# Tuning a nanobody against a Sulfuricurvum cofactor biosynthesis protein

The target is the dinitrogenase iron-molybdenum cofactor biosynthesis protein from Sulfuricurvum.

Target sequence: MHQRIVFPTNEHHGLLSKRDAHFGRANFYTVVKIGADGTIEDVAVVKNEGHKESGCGGAVENICALGADALIVSGIGGSPLKGFAQKGLSVYYDNTSFNVQQSLLAFLDKQLPKMQPEMSCSHH

Starting nanobody, numbered sequentially along the chain: QVQLVESGGGLVQAGGSLRLSCVVSGSVFSTANMGWYRQAPGKQRELVAAITSRGVTIYVDSVKGRFTISKDNAKKTVYLQMNSLKPEDTADYFCNLFPADYNPLDVWGQGTQVTVSS

The two are predicted to dock like this:
Amino acid sequence: MHQRIVFPTNEHHGLLSKRDAHFGRANFYTVVKIGADGTIEDVAVVKNEGHKESGCGGAVENICALGADALIVSGIGGSPLKGFAQKGLSVYYDNTSFNVQQSLLAFLDKQLPKMQPEMSCSHH
Amino acid sequence: QVQLVESGGGLVQAGGSLRLSCVVSGSVFSTANMGWYRQAPGKQRELVAAITSRGVTIYVDSVKGRFTISKDNAKKTVYLQMNSLKPEDTADYFCNLFPADYNPLDVWGQGTQVTVSS
Repeated sequence: MHQRIVFPTNEHHGLLSKRDAHFGRANFYTVVKIGADGTIEDVAVVKNEGHKESGCGGAVENICALGADALIVSGIGGSPLKGFAQKGLSVYYDNTSFNVQQSLLAFLDKQLPKMQPEMSCSHH
Repeated sequence: QVQLVESGGGLVQAGGSLRLSCVVSGSVFSTANMGWYRQAPGKQRELVAAITSRGVTIYVDSVKGRFTISKDNAKKTVYLQMNSLKPEDTADYFCNLFPADYNPLDVWGQGTQVTVSS
């Protein structure tokens, strides 16, 4: 199964880039394309042009426009998490990896928990 | 202190094979992820293959089916078996050790040159 995985990063050094804890204000998005056979097909670095925007709503749109299947974060608020869920983008939590290669390998080794928005039915 | 020593590079004809070795000194080998990167002149260093501490492997698509990463825990050594070499595989090859947790420890070897002649 093909996957496009997005990592917010401070640098444009591909897999060696330091991860950014703030997904919406990261300088870059590092996008890794995984082929159906589990190989790395591409590593792209996209500059975050939303540095002039405020709030996380624009970041949800910008990241989803990358065509991503998954986003790896060190933290995320409830509103943007719901935004990604509504767009069908899966969000995974990683607060232990320093750079993209560490986080990518942890993700592919199924070590990262998937984040779930609060279930709306629990409010009833 | 952790040190990585690569060996096995050299000049080889296209279609040939080489086996790179990376010997790790220190106590972190069993808990670390290991990788092979390469850098051709004028290009950024790129991943070739990696192996997790649990033994899971990943490759870039350009080397799939030709290169194999493996490790020997007893010898604290990671290998890159390179078969069916092509001129575009010509590069400096670097061994990389990186922990699985949040740790800026990112250790590199000195590199070993692989040159594939046409």

All structures and binding effects here are model predictions, and experiments could show something different.

## 1. D106S

Problem: What does D106S do in the binder's CDR3?

Solution: The variant is expected to be a weaker binder. Aspartate only grazes target N99 and Q101, and serine makes no lasting contact. Binder P99 also loses its backbone hydrogen bond to target Q102, so the cost may be indirect. The starting design remains the current lead.

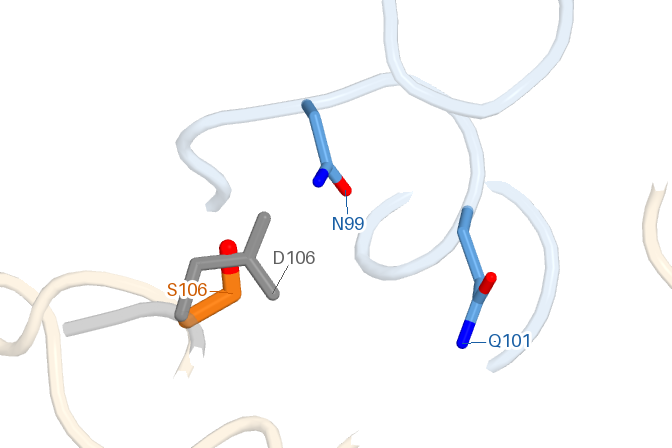
D106S near target N99 and Q101, with the old side chain gray, the new one orange and target residues blue. Throughout, dashed lines are the polar contacts of just the one model drawn; the text goes by what most predictions agree on, which may be fewer bonds.

## 2. F98D

Problem: How does F98D, also in CDR3, fare?

Solution: Expect a much weaker binder. The phenylalanine rests against Q101, Q102 and L105 on a target helix. Aspartate hydrogen-bonds to Q102 but reaches neither of the others, probably a poor trade for a broad ring. The replacement is dropped.

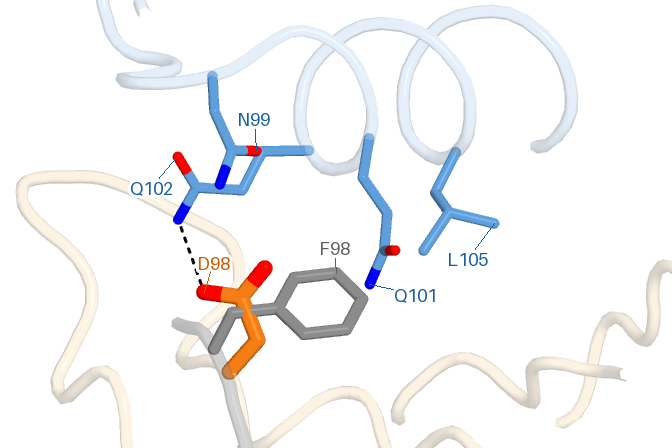
F98D beside target Q101, Q102 and L105.

## 3. D106R

Problem: What if the binder's charge is reversed with D106R?

Solution: Predicted binding falls sharply, and the current lead stands. Arginine merely brushes target F98, while binder Y37 leaves target L16 and binder N96 loses its hydrogen bond to target Q101. The long, positive side chain may unsettle its surroundings.

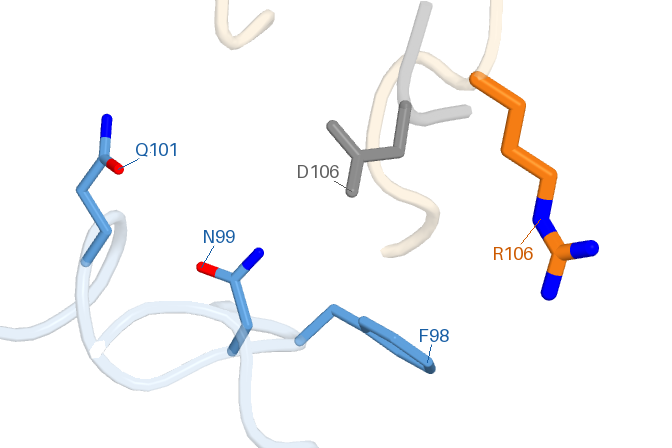
D106R near target F98, N99 and Q101.

## 4. N33M+I58L

Problem: How do N33M+I58L, in CDR1 and CDR2, perform together?

Solution: The pair is expected to bind more weakly and is discarded. Methionine keeps target L105 and adds A106, while leucine adds target L104. However, the binder settles differently, and its N96 no longer hydrogen-bonds to target Q101. Extra nonpolar contact evidently need not mean a better fit.

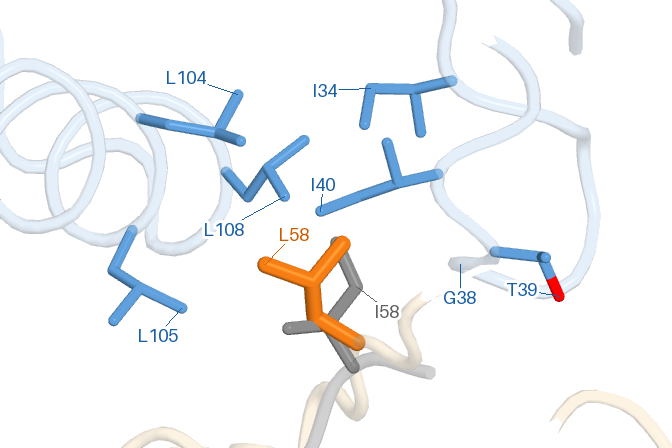
I58L, from N33M+I58L, among target I40, L104, L105 and L108.

## 5. I58L

Problem: What does I58L do alone?

Solution: Predicted binding is about the same, so the current lead stays. Leucine touches target I40, L105 and L108 just as isoleucine does, and this hydrophobic patch seems to accept either shape. That points to N33M, alone or in combination, as the previous variant's liability.

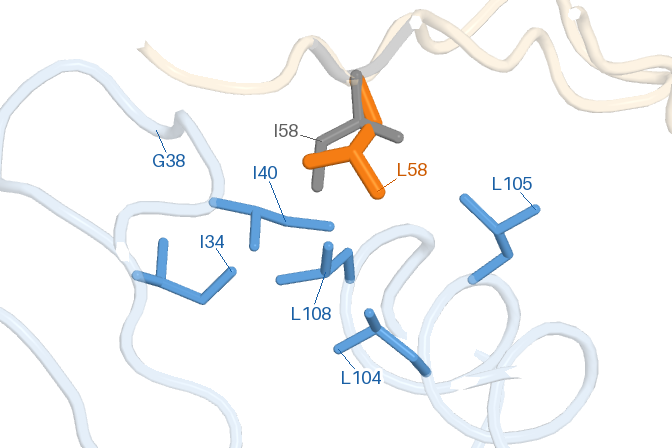
I58L among target I40, L105 and L108.

## 6. T52S+D106N

Problem: What comes of T52S+D106N, in CDR2 and CDR3?

Solution: This variant is expected to be a stronger binder and becomes the current lead. Serine sits more loosely on target L105 than threonine did and skims D109, while nearby binder R54 gains contact with target Q111. Asparagine removes a charge but touches target L16, N99 and Q101 only lightly. These contacts do not clearly explain the gain, and neither replacement can take sole credit.

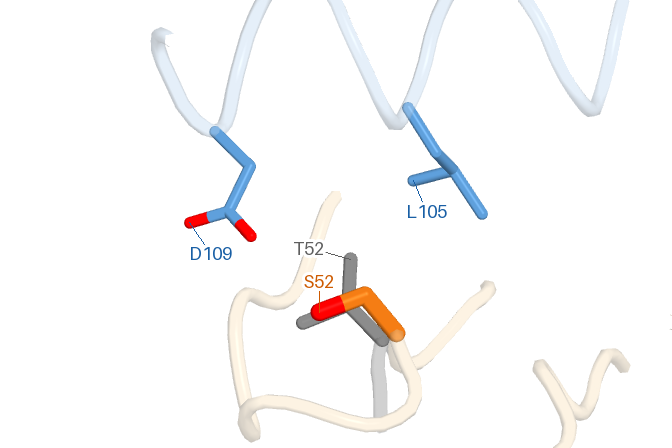
T52S, from T52S+D106N, beside target L105 and D109.

## 7. N33V+P99T

Problem: What happens with N33V+P99T, in CDR1 and CDR3?

Solution: A far weaker binder is predicted, and neither replacement is kept. Valine retains target L105 and reaches D109, while threonine loses proline's backbone hydrogen bond to target Q102. The binder repositions, breaking the backbone bond between its D61 and target I40. Either replacement could be responsible.

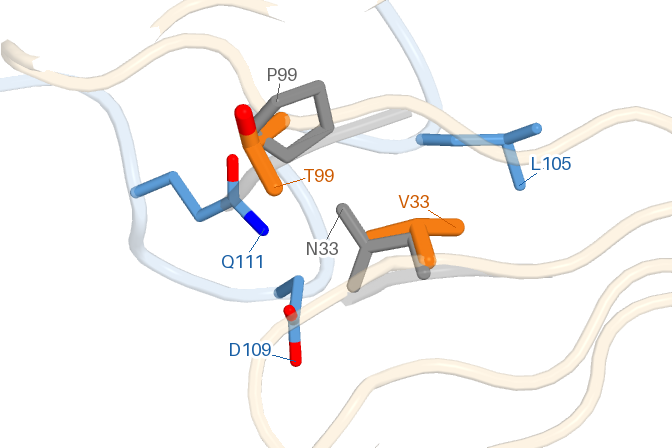
N33V+P99T near target L105, D109 and Q111, with the old binder laid onto the new pose.

## 8. V56R

Problem: Does V56R in CDR2 matter?

Solution: Expected binding is essentially unchanged. Valine touches target D109; arginine keeps that contact, lies along L108 and hydrogen-bonds to its backbone. The cost of restraining a flexible side chain may offset the additions. The current lead keeps valine.

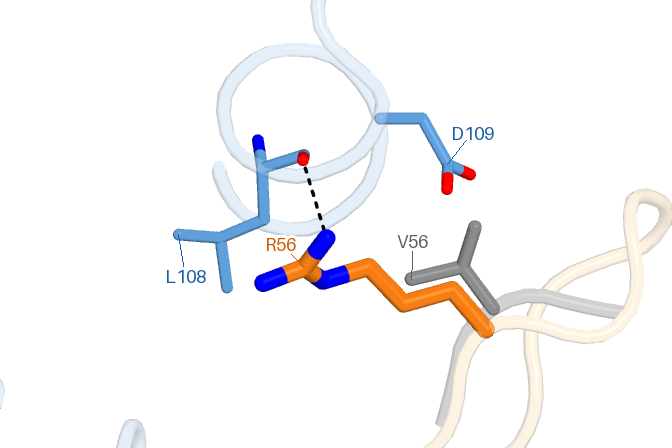
V56R beside target L108 and D109.

## 9. R54N

Problem: What is the effect of R54N in CDR2?

Solution: The model predicts a weaker binder, so arginine stays. It forms a salt bridge with target D109 and a hydrogen bond to Q111. Asparagine manages only a hydrogen bond to D109, suggesting that arginine's reach and charged, branched tip suit this end of the helix.

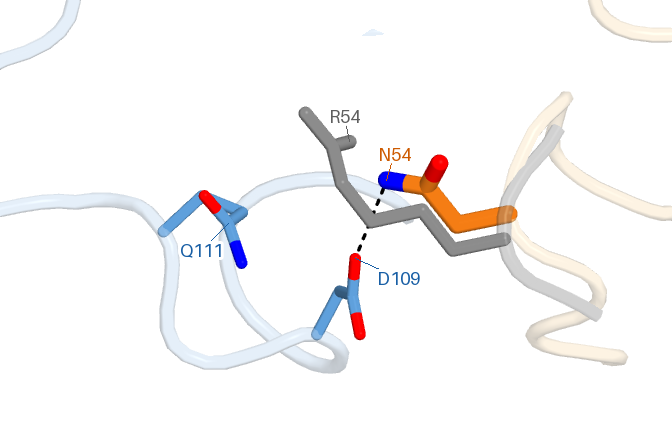
R54N beside target D109 and Q111.

## 10. F98I

Problem: How does the binder respond to F98I?

Solution: It is expected to bind more weakly, and the current lead holds. Isoleucine touches target Q102 but gives up the ring's contacts with Q101 and L105. Being hydrophobic is apparently not enough; size and flatness probably count too.

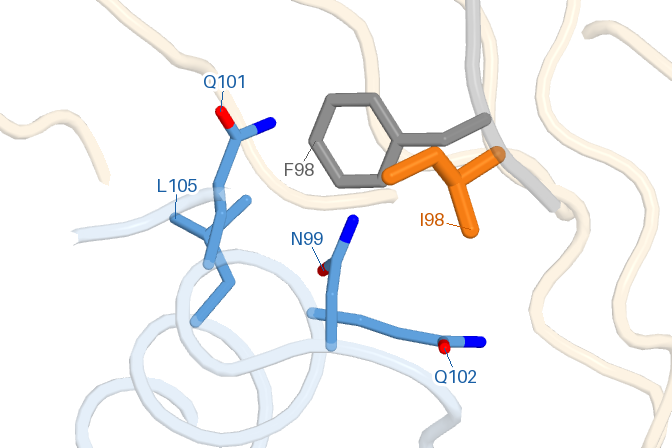
F98I beside target Q101, Q102 and L105.

## 11. S52A+F98L

Problem: What about S52A+F98L, in CDR2 and CDR3?

Solution: Weaker binding is the prediction, and the pair is set aside. Alanine sits closer than serine to target L105 and D109, but leucine only skims target Q101 and Q102 and misses L105. This fits a preference for the ring, although S52A may contribute.

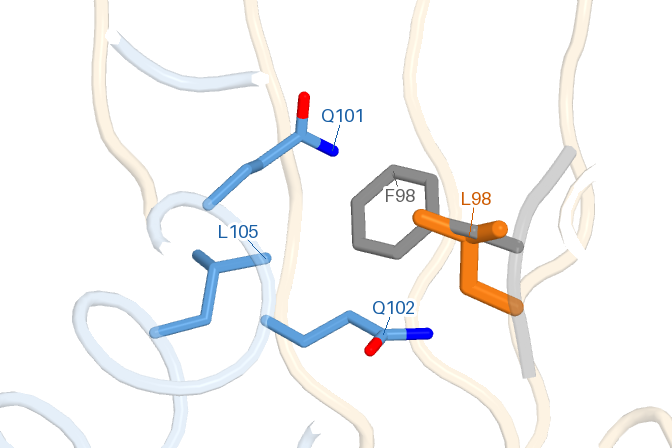
F98L, from S52A+F98L, near target Q101, Q102 and L105.

## 12. R54K+Y102W

Problem: How do R54K+Y102W, in CDR2 and CDR3, turn out?

Solution: Together they are expected to make a weaker binder, so neither is retained. Tryptophan matches tyrosine's contacts with target loop residues T96, S97 and F98, including the backbone hydrogen bond to T96. Lysine touches target D109 but loses the salt bridge and the link to Q111. That makes R54K the likelier cause, though it is not tested alone.

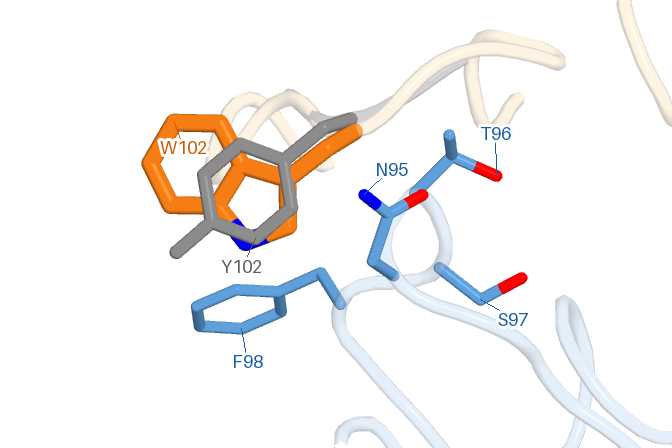
Y102W, from R54K+Y102W, beside target T96, S97 and F98.

## 13. P99V

Problem: What does P99V do in CDR3?

Solution: The result is expected to be a stronger binder, and it takes over as the current lead. The backbone hydrogen bond to target Q102 disappears, and valine has no persistent target contact. Instead the binder resettles, bringing its L47 against target Q101 and its S52 against target L105 and D109, while some other contacts lapse. Removing proline may free the loop, but threonine gave no such benefit alongside N33V, so that explanation is tentative.

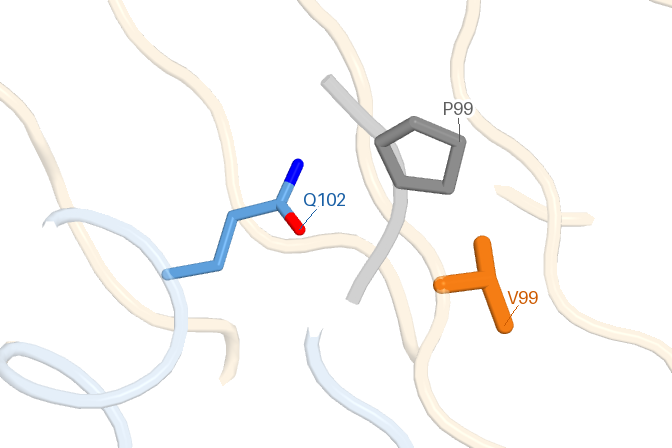
P99V near target Q102.

## 14. P104N

Problem: Is CDR3 sensitive to P104N?

Solution: The predicted effect is negligible, and proline stays. It leans on target F98, whereas asparagine just grazes target T96. Binder N106 also loses a hydrogen bond it has formed with target Q102. The contacts do not explain why these losses cost so little.

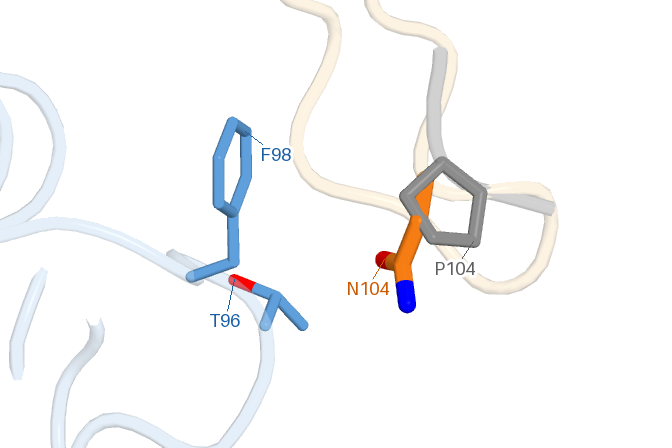
P104N near target T96 and F98.

## 15. P104I

Problem: And what does P104I do to the binder?

Solution: The variant is expected to bind about as well as the current lead, which remains in place. Isoleucine preserves proline's contact with target F98. With both polar and nonpolar replacements tolerated, this position appears to contribute little.

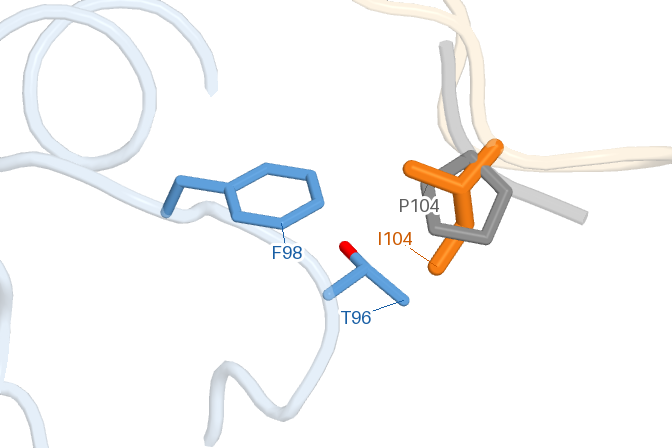
P104I near target T96 and F98.

## 16. N33Q

Problem: What follows from N33Q in CDR1?

Solution: A stronger binder is expected, and this becomes the current lead. Asparagine touches only target L105. Glutamine keeps that contact, lies against Q102 and hydrogen-bonds to both Q101 and the backbone of Q102. Its extra methylene probably brings the amide within reach of partners that nonpolar methionine and valine could not engage this way.

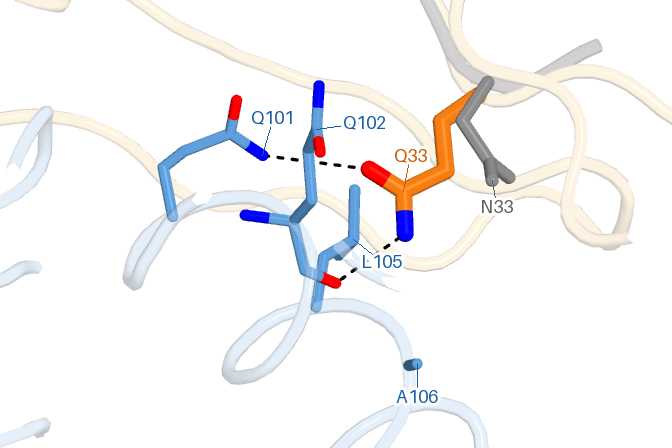
N33Q beside target Q101, Q102 and L105.

## 17. Q33N+N106D

Problem: What happens when Q33N+N106D restores the starting residues in CDR1 and CDR3?

Solution: The variant is predicted to bind more weakly and is not kept. Asparagine at binder position 33 retains target L105 but loses the hydrogen bonds to Q101 and Q102. Aspartate at 106 preserves the contact with target F98 and the hydrogen bond to Q102. Losing glutamine is the likelier cause, though the added charge could matter too.

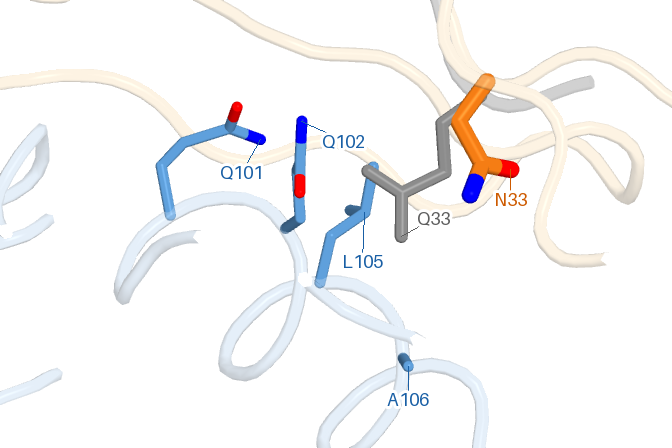
Q33N, from Q33N+N106D, beside target Q101, Q102 and L105.

## What this target wants

The best design overall is variant 16, carrying N33Q+T52S+P99V+D106N. It has a confidently modelled interface and is expected to be a much stronger binder than the starting nanobody.

Final sequence: QVQLVESGGGLVQAGGSLRLSCVVSGSVFSTAQMGWYRQAPGKQRELVAAISSRGVTIYVDSVKGRFTISKDNAKKTVYLQMNSLKPEDTADYFCNLFVADYNPLNVWGQGTQVTVSS

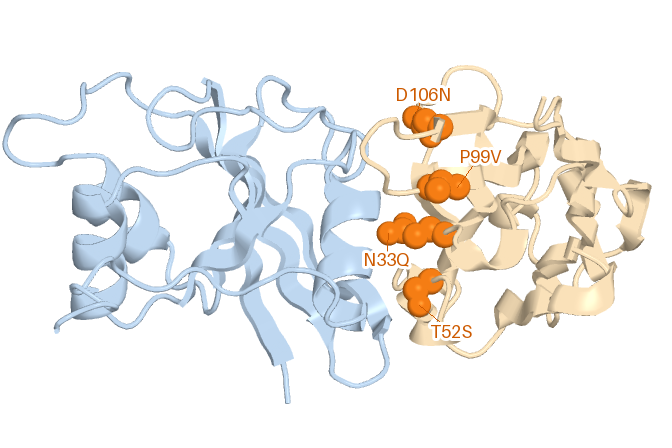
The final complex, with the target pale blue, the binder pale orange and side chains that differ from the start shown as orange spheres.

The predictions favor a binder that covers the target helix from Q101 to D109. At binder position 33, they favor glutamine, which is long enough to hydrogen-bond to target Q101 and Q102 while touching L105. At binder position 98, they favor phenylalanine, which finally lies against target Q102 and the T96 to F98 loop. At 54 they favor arginine beside target D109, although its salt bridge is absent from the final model.

Binder position 58 accepts isoleucine or leucine near target L105. Valine is favored over proline at 99, probably for an indirect reason, and serine at 52 and asparagine at 106 are supported as a pair. Positions 56 and 104 tolerate the replacements tried. Around this core, binder Y37 and L47 meet target Q101 and the L15 and L16 loop, binder Y59 and D61 form backbone hydrogen bonds with target I40, and binder K64 pairs with target D37. None of these supporting residues is varied.

The predictions argue against smaller, nonaromatic side chains at binder position 98, especially aspartate, and against serine or arginine at 106 and asparagine at 54. With less certainty, they also disfavor lysine at 54 and nonpolar replacements at 33.